# Antibody Fv design against a Reelin domain-containing protein

The target was a Reelin domain-containing protein from Glomeromycetes fungi, possibly a single domain of it.

Target sequence: MKLSVFSFLFHAIFFSSYAYGFYLRDTKIDLYRRDTTIDPNQCTATARESHRSVTVILINEIDYNITYSTHILNWGVWASVACDPSQTIYPSLPINQSETFSAVSNGFLTGTEGKVTFSIDDKKTPPNTFSIYWDNPFSGSNEYSVEMSNTNLYDYQIPPGAGVGDNAVYQVTISKSA

Starting Fv: VH: QVQLQESGAELVRPGASVKLSCKASGYTSSKAYMNWVKQRPGQGLEWIGNIRPDNGRTNYNQKFKDKATLTVDKSSNTAYIQLSSPTSEDSAVYYCTRWDGPKAYWGQGTTLTVSA VL: DIQLTQSPALMSASPGEKVTMTCSASSSVLVMYWYQQKPRSSPKPWIYLTDILASGVPARFSGSGSGTSYSLTISSMEAEDAATYYCQQTLSTPYTFGGGTKLELK

Structure prediction before any mutation:
């Protein structure tokens, strides 16, 4: 019953405009997810229950939307659906907004290592991008980096305390260079 | 070990532009921002702005954008704050602080006195 | 600008007492930073990212909070803990500080 209702609404409501059909299906999915009272801070709390985790707080201080592009998780998994950057940064991260995502270790004697790539909707062809890389190994030092496709246009800033401990947190602000 | 050494205390007359310095020693990232913080006697801390050493990019607190000018000299690893047209309101201790990955480093502070 | 209000502005505690001070933000922030400052000294980083103790900070200190309300707690006051404590937000520029809580030894 539930799948047939969603399938029907997808097909029936937006015949003349696929964007409306997909939009309504996404809207219903969005409304359904919004009906679950997921605390944005729950991502951080869930991640800290793991032996190893990385939490990124992404802050947009540029005048363009930031959109999720892709990721690689070499080690670990997202802490939950509410911590998956493809879900939390959707459809985009507007100016002066922030979103959080977290990866956790998912095995014995393991950590988390990954990279998320975002695009900046700056009307360029190709659009400028940036990536946030982390490695929180079971043994050894934490590592992280931020790579930007155009450091002449865009910059980042990370306050102190970044990468400290087994449950590391990175507050990453994206801004214009000049 | 990163250390930040600030210039010595300054006594200036109103209107006489002043430039304070903060020299970093030890290894630090060229992309680590140098922040400037003001503390007036008996008052709290105010963030003035910051500057990135490798390209000179600045962010200012709008309250200070017409008062303070932040610059760097990469060859000497020194950051500067220049205060235009100082008044008694500018009498304070000025700190530099550097955000460098896992740690924040602070200079010892420079006392500026603007006398009548 | 995000304003930070620290409470109380002044407090005193005897050795061994539990101390709690608060930092309230005018809008939600995600983390909070804390600094300890003693007379004639620069501020020292004390707590990063709400609850990560800076190097050398005694384990009797802890931080907590979320949204608009954050606190610094000393589980058992010691004489060396007498200082002024400042909070700072790093969500958006200007990276504002609170007005401080002065903690005195009773």

The site centred on the target's D155–Q157 strand and the following P159–P160–G161 loop, flanked by I59, V169 and Q171. Numbering runs sequentially along each chain, without an antibody scheme. All structures and outcomes here were computed, not measured. Each round was compared with the template, the best design up to that point.

Round 1. Light-chain L30R/Y95E was predicted to strongly disfavor binding. In the template, L30 of CDR-L1 lay against target I57, and Y95 of CDR-L3 packed against and hydrogen-bonded to target Q157. The variant could not be placed reliably, perhaps because charged side chains suited neither spot.

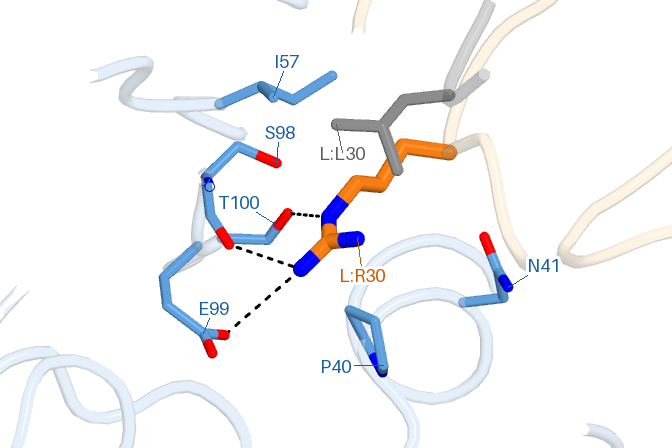
Light-chain L30R near target N41, I57 and S98, with the old side chain gray, the new one orange and target residues blue. Only one of the repeated predictions is pictured each time, with dashes for its possible hydrogen bonds; the text counts only contacts that most of the models share.

Round 2. Heavy-chain R52Y/light-chain L30I was expected to weaken binding greatly. R52 of CDR-H2 had formed a salt bridge with target D155, which neutral tyrosine cannot make. Isoleucine kept position 30 hydrophobic, but with no dependable pose the two effects could not be separated.

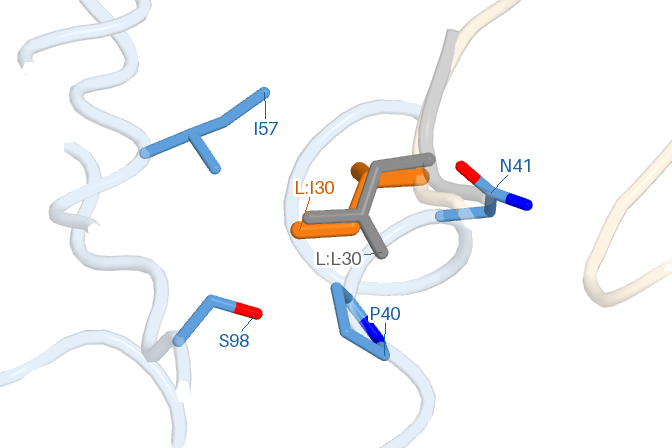
Light-chain L30I near target P40, N41 and I57.

Round 3. Light-chain L49R/S92T/Y95H versus the template gave the template a large predicted advantage. L49 of CDR-L2 had rested on target G161 and V169, while S92 only grazed target E61. No convincing complex emerged, possibly because a charge faced that nonpolar patch or histidine could not reproduce Y95's bond to target Q157.

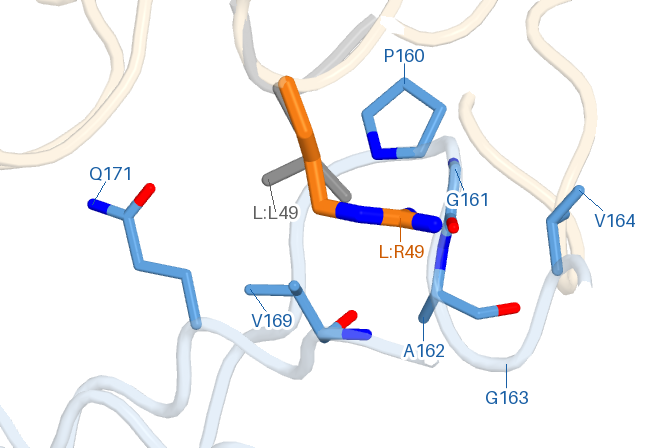
Light-chain L49R, laid onto the template's pose, near target G161, V164 and V169.

Round 4. With light-chain L30G/Y48D, the modelled complex seemed much more loosely bound. Glycine gave up the packing on target I57. Framework position 48 still met target P160 and G161, but a small, charged aspartate probably covered them less well than an aromatic ring. A new hydrogen bond from light-chain S66 to target N41 did not compensate.

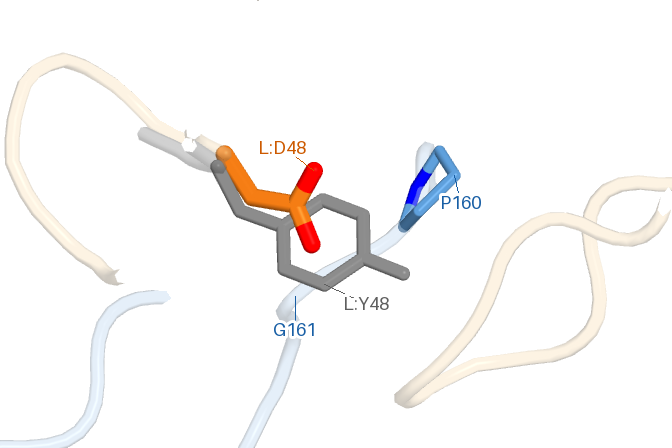
Light-chain Y48D beside target P160 and G161.

Round 5. The heavy-chain G101L/light-chain Y48A variant's predicted engagement faded sharply. G101 of CDR-H3 had bonded backbone to backbone with target G161, and the variant had no trustworthy pose. Leucine may have crowded that close approach, while alanine removed the ring covering target P160.

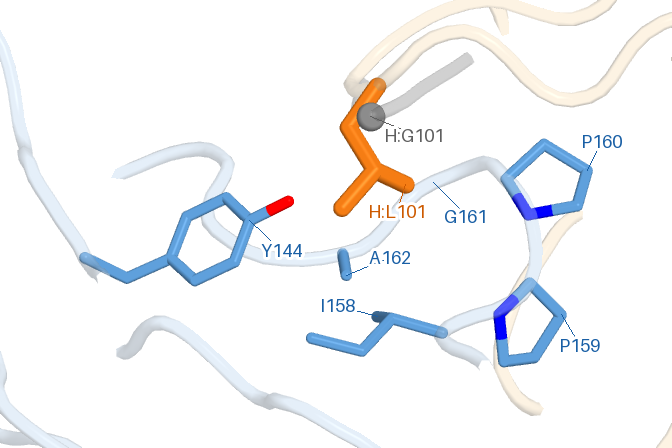
Heavy-chain G101L near target Y144, P160, G161 and A162.

Round 6. Light-chain L49P/L91Q was expected to weaken the complex severely. The leucines had packed against target G161 and V169, and target I59, respectively. The binding arrangement became uncertain; proline may have distorted CDR-L2, and glutamine was a polar substitute at a hydrophobic contact.

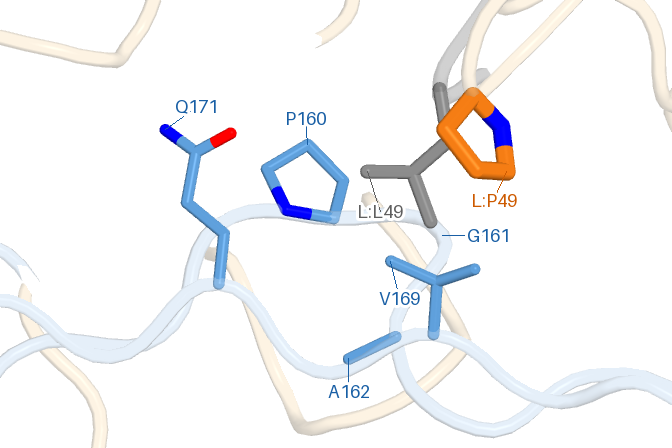
Light-chain L49P near target G161, V169 and Q171.

Round 7. Heavy-chain K31R/R57N was predicted to favor binding, and the variant became the template. K31 of CDR-H1 had only brushed target Y156, whereas arginine packed against it, hydrogen-bonded to its side chain and backbone, and formed a salt bridge with target D155. In CDR-H2, N57 kept R57's packing on target S177 and added hydrogen bonds to D155 and the A178 backbone. Either mutation could have driven the gain.

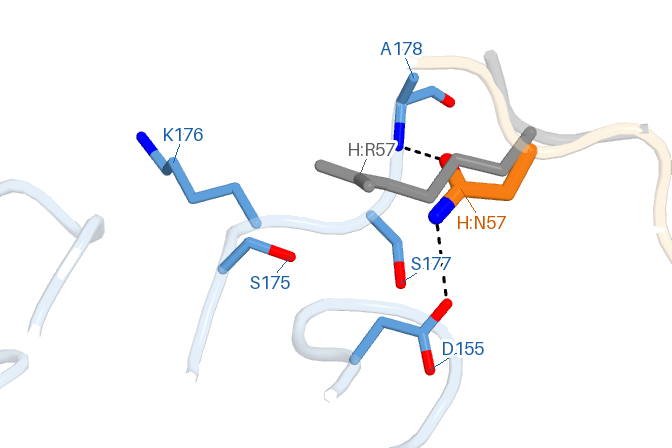
Heavy-chain R57N near target D155, S177 and A178.

Round 8. Heavy-chain N57K/K103D was expected to weaken binding. Lysine kept only the packing on target S177, suggesting that a compact amide fitted better than a long cation. Position 103 of CDR-H3 stayed marginal to target P160 and G161, although heavy-chain G101 lost a backbone bond to target A162.

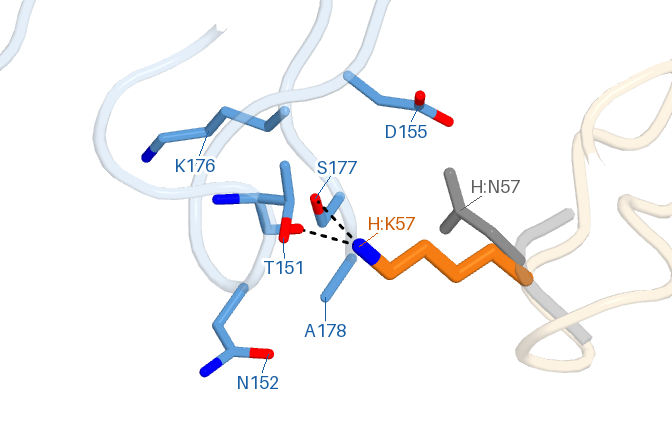
Heavy-chain N57K near target D155, S177 and A178.

Round 9. Against the template, heavy-chain N50P/light-chain S28D/T93L held the predicted advantage and was carried forward. P50 of CDR-H2 traded a hydrogen bond to target Q157 for packing. L93 of CDR-L3 kept the backbone bond to target E61 and added packing there, while position 28 had no lasting contact before or after. Heavy-chain Y33 and R52 gained bonds to the target Y156 backbone, and R31 lost its salt bridge and side-chain contacts with Y156. The added packing may have helped, but no mutation was isolated.

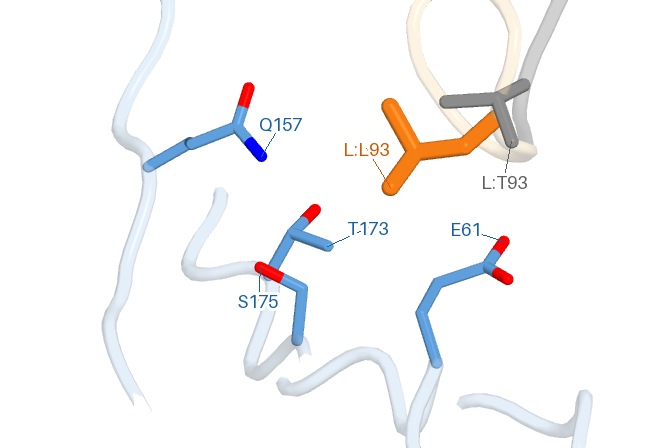
Light-chain T93L near target E61, Q157 and T173.

Round 10. With heavy-chain A104W/light-chain Y95T, the complex seemed far looser in prediction, and its pose was unresolved. A104 of CDR-H3 had sat against target P160, where tryptophan may have been too bulky. Threonine was probably too short to replace Y95's hydrogen bond to target Q157.

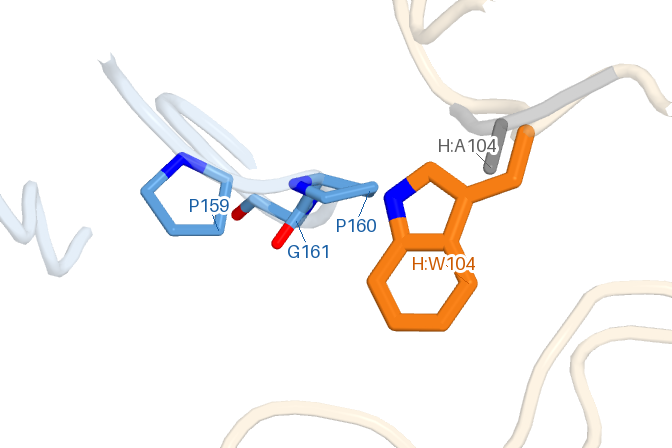
Heavy-chain A104W, laid onto the template's pose, beside target P159, P160 and G161.

Round 11. The heavy-chain N57T/D100L variant's computed engagement fell steeply, leaving no reliable pose. N57 had been hydrogen-bonding to target D155, S177 and the T151 backbone, a network threonine might not span. D100 had no stable target contact, so any effect it had on CDR-H3 could not be read from the interface.

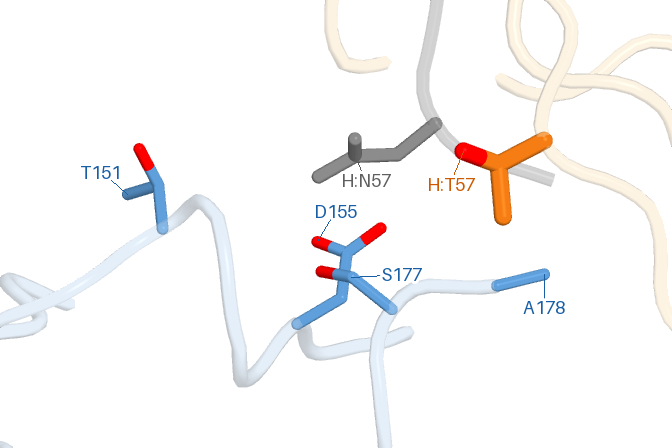
Heavy-chain N57T near target T151, D155 and S177.

Round 12. Light-chain S92R/L93F was expected to weaken the complex. Arginine, replacing a serine that skimmed target E61, reached target N96 with packing and a bond to its backbone. Phenylalanine kept the backbone bond to E61 but lost leucine's packing, and heavy-chain Y33 and R52 lost their bonds to target Y156. These losses apparently outweighed the new contacts.

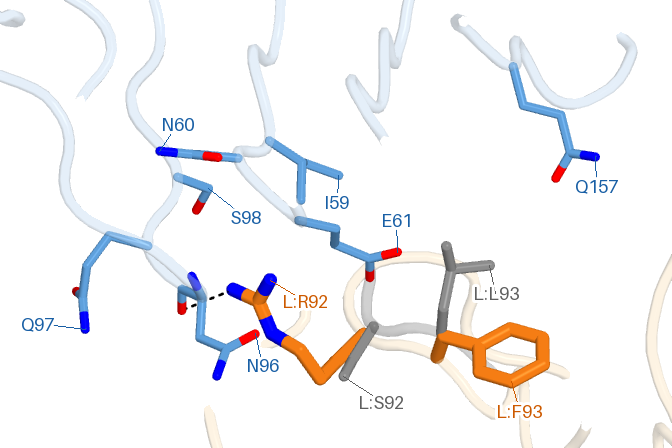
Light-chain S92R/L93F near target I59, E61 and N96.

Round 13. Heavy-chain Y33L/K103D was predicted to favor binding and became the template. L33 of CDR-H1 kept the packing on target Q157 but gave up tyrosine's contacts with Y156, while heavy-chain W99 gained packing on target I158. The smaller residue may have let W99 settle closer. Position 103 remained peripheral, and K103D had also appeared in the weaker round 8 variant, so its contribution was unclear.

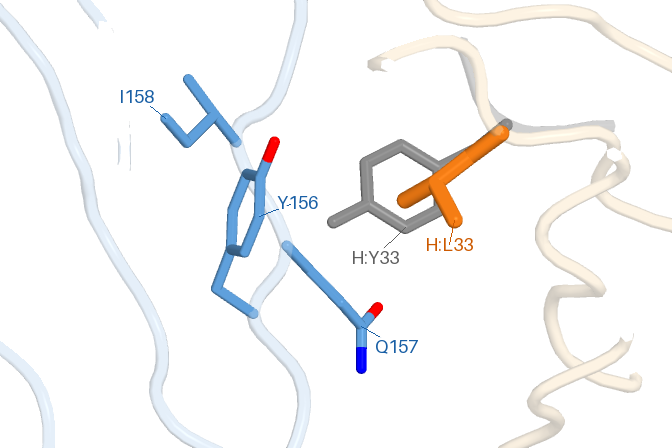
Heavy-chain Y33L beside target Y156, Q157 and I158.

Round 14. Heavy-chain N59T/light-chain L49I was expected to leave binding about unchanged, and the template stayed. Isoleucine preserved the packing on target G161 and V169. T59 of CDR-H2 kept the bond to the target K176 backbone and added one to S175, perhaps offset by heavy-chain N57 losing target D155.

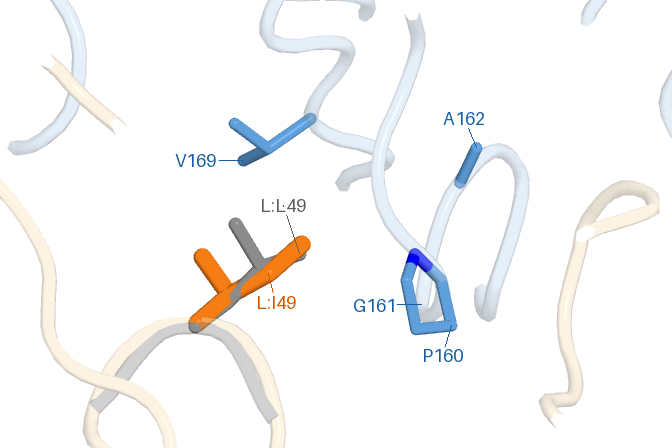
Light-chain L49I near target G161 and V169.

Round 15. Heavy-chain R52S/light-chain L91I versus the template gave the template the predicted advantage. Serine lost arginine's salt bridge to target D155 and its contacts with Y156, and isoleucine only grazed target I59. Heavy-chain N57 also lost its bond to D155, and R31 its contacts with target Y144. New bonds to target S175 and Q171 seemingly could not make up the difference.

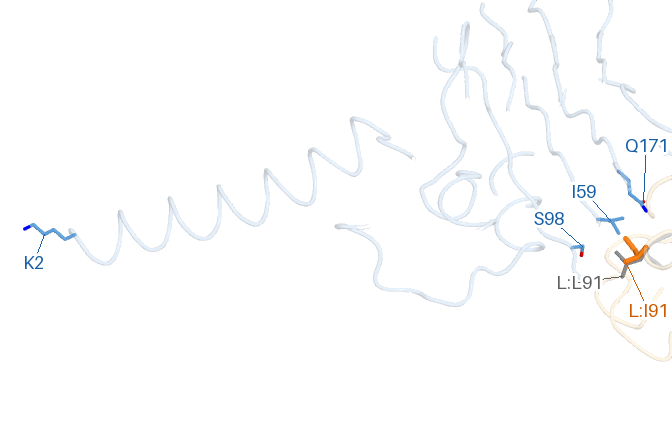
Light-chain L91I near target I59, S98 and Q171.

Round 16. With heavy-chain D103F/light-chain Y48Q, the modelled complex seemed more loosely bound. F103 stayed at the fringe, Q48 still met target P160 and G161, and heavy-chain R31 lost its bond to the target Y144 backbone. The contacts explained little, though glutamine may have covered proline less well than tyrosine.

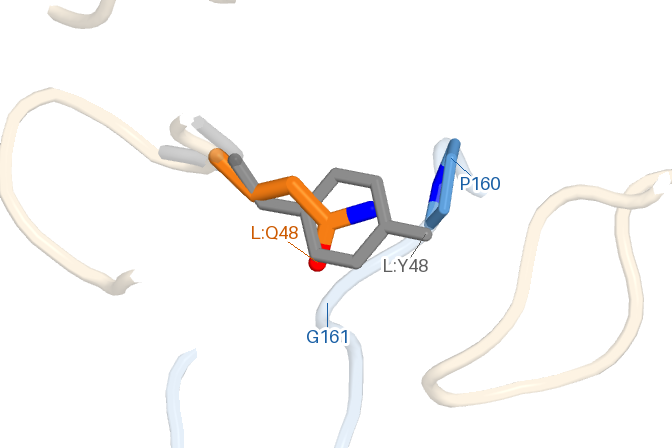
Light-chain Y48Q beside target P160 and G161.

The best design came from round 13 and carried heavy-chain K31R/Y33L/N50P/R57N/K103D and light-chain S28D/T93L. Its interface was confidently modelled, and it was predicted to bind far better than the start.

Final Fv: VH: QVQLQESGAELVRPGASVKLSCKASGYTSSRALMNWVKQRPGQGLEWIGPIRPDNGNTNYNQKFKDKATLTVDKSSNTAYIQLSSPTSEDSAVYYCTRWDGPDAYWGQGTTLTVSA VL: DIQLTQSPALMSASPGEKVTMTCSASSDVLVMYWYQQKPRSSPKPWIYLTDILASGVPARFSGSGSGTSYSLTISSMEAEDAATYYCQQTLSLPYTFGGGTKLELK

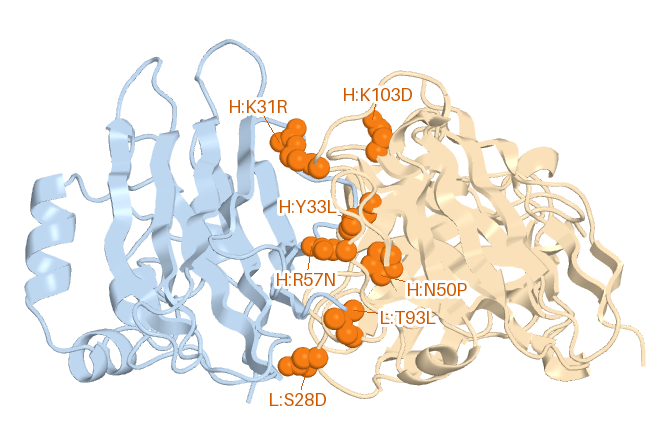
The final complex, with the target pale blue, the Fv pale orange and side chains that differ from the start as orange spheres.

Overall, the predictions favored a close fit around the target's P159–G161 loop: aromatic heavy-chain W99 and light-chain Y33 and Y48, small heavy-chain A104, and backbone bonds from heavy-chain G101 and P102. At target D155 they favored positively charged heavy-chain R52 and the short amide of N57, with R31 reaching target Y144. Target Q157 suited heavy-chain L33 and the hydrogen-bonding light-chain Y95.

The predictions also favored aliphatic light-chain residues: leucine or isoleucine at 49 against target V169, L91 against I59 and L93 against E61. Light-chain D51 paired with target R48, and T90 with Q171. Although mutations were always tested in combination, the predictions argued against replacing light-chain L30, Y48 or Y95 or heavy-chain R52, placing polar residues on the hydrophobic patches, and adding bulk at heavy-chain 101 or 104.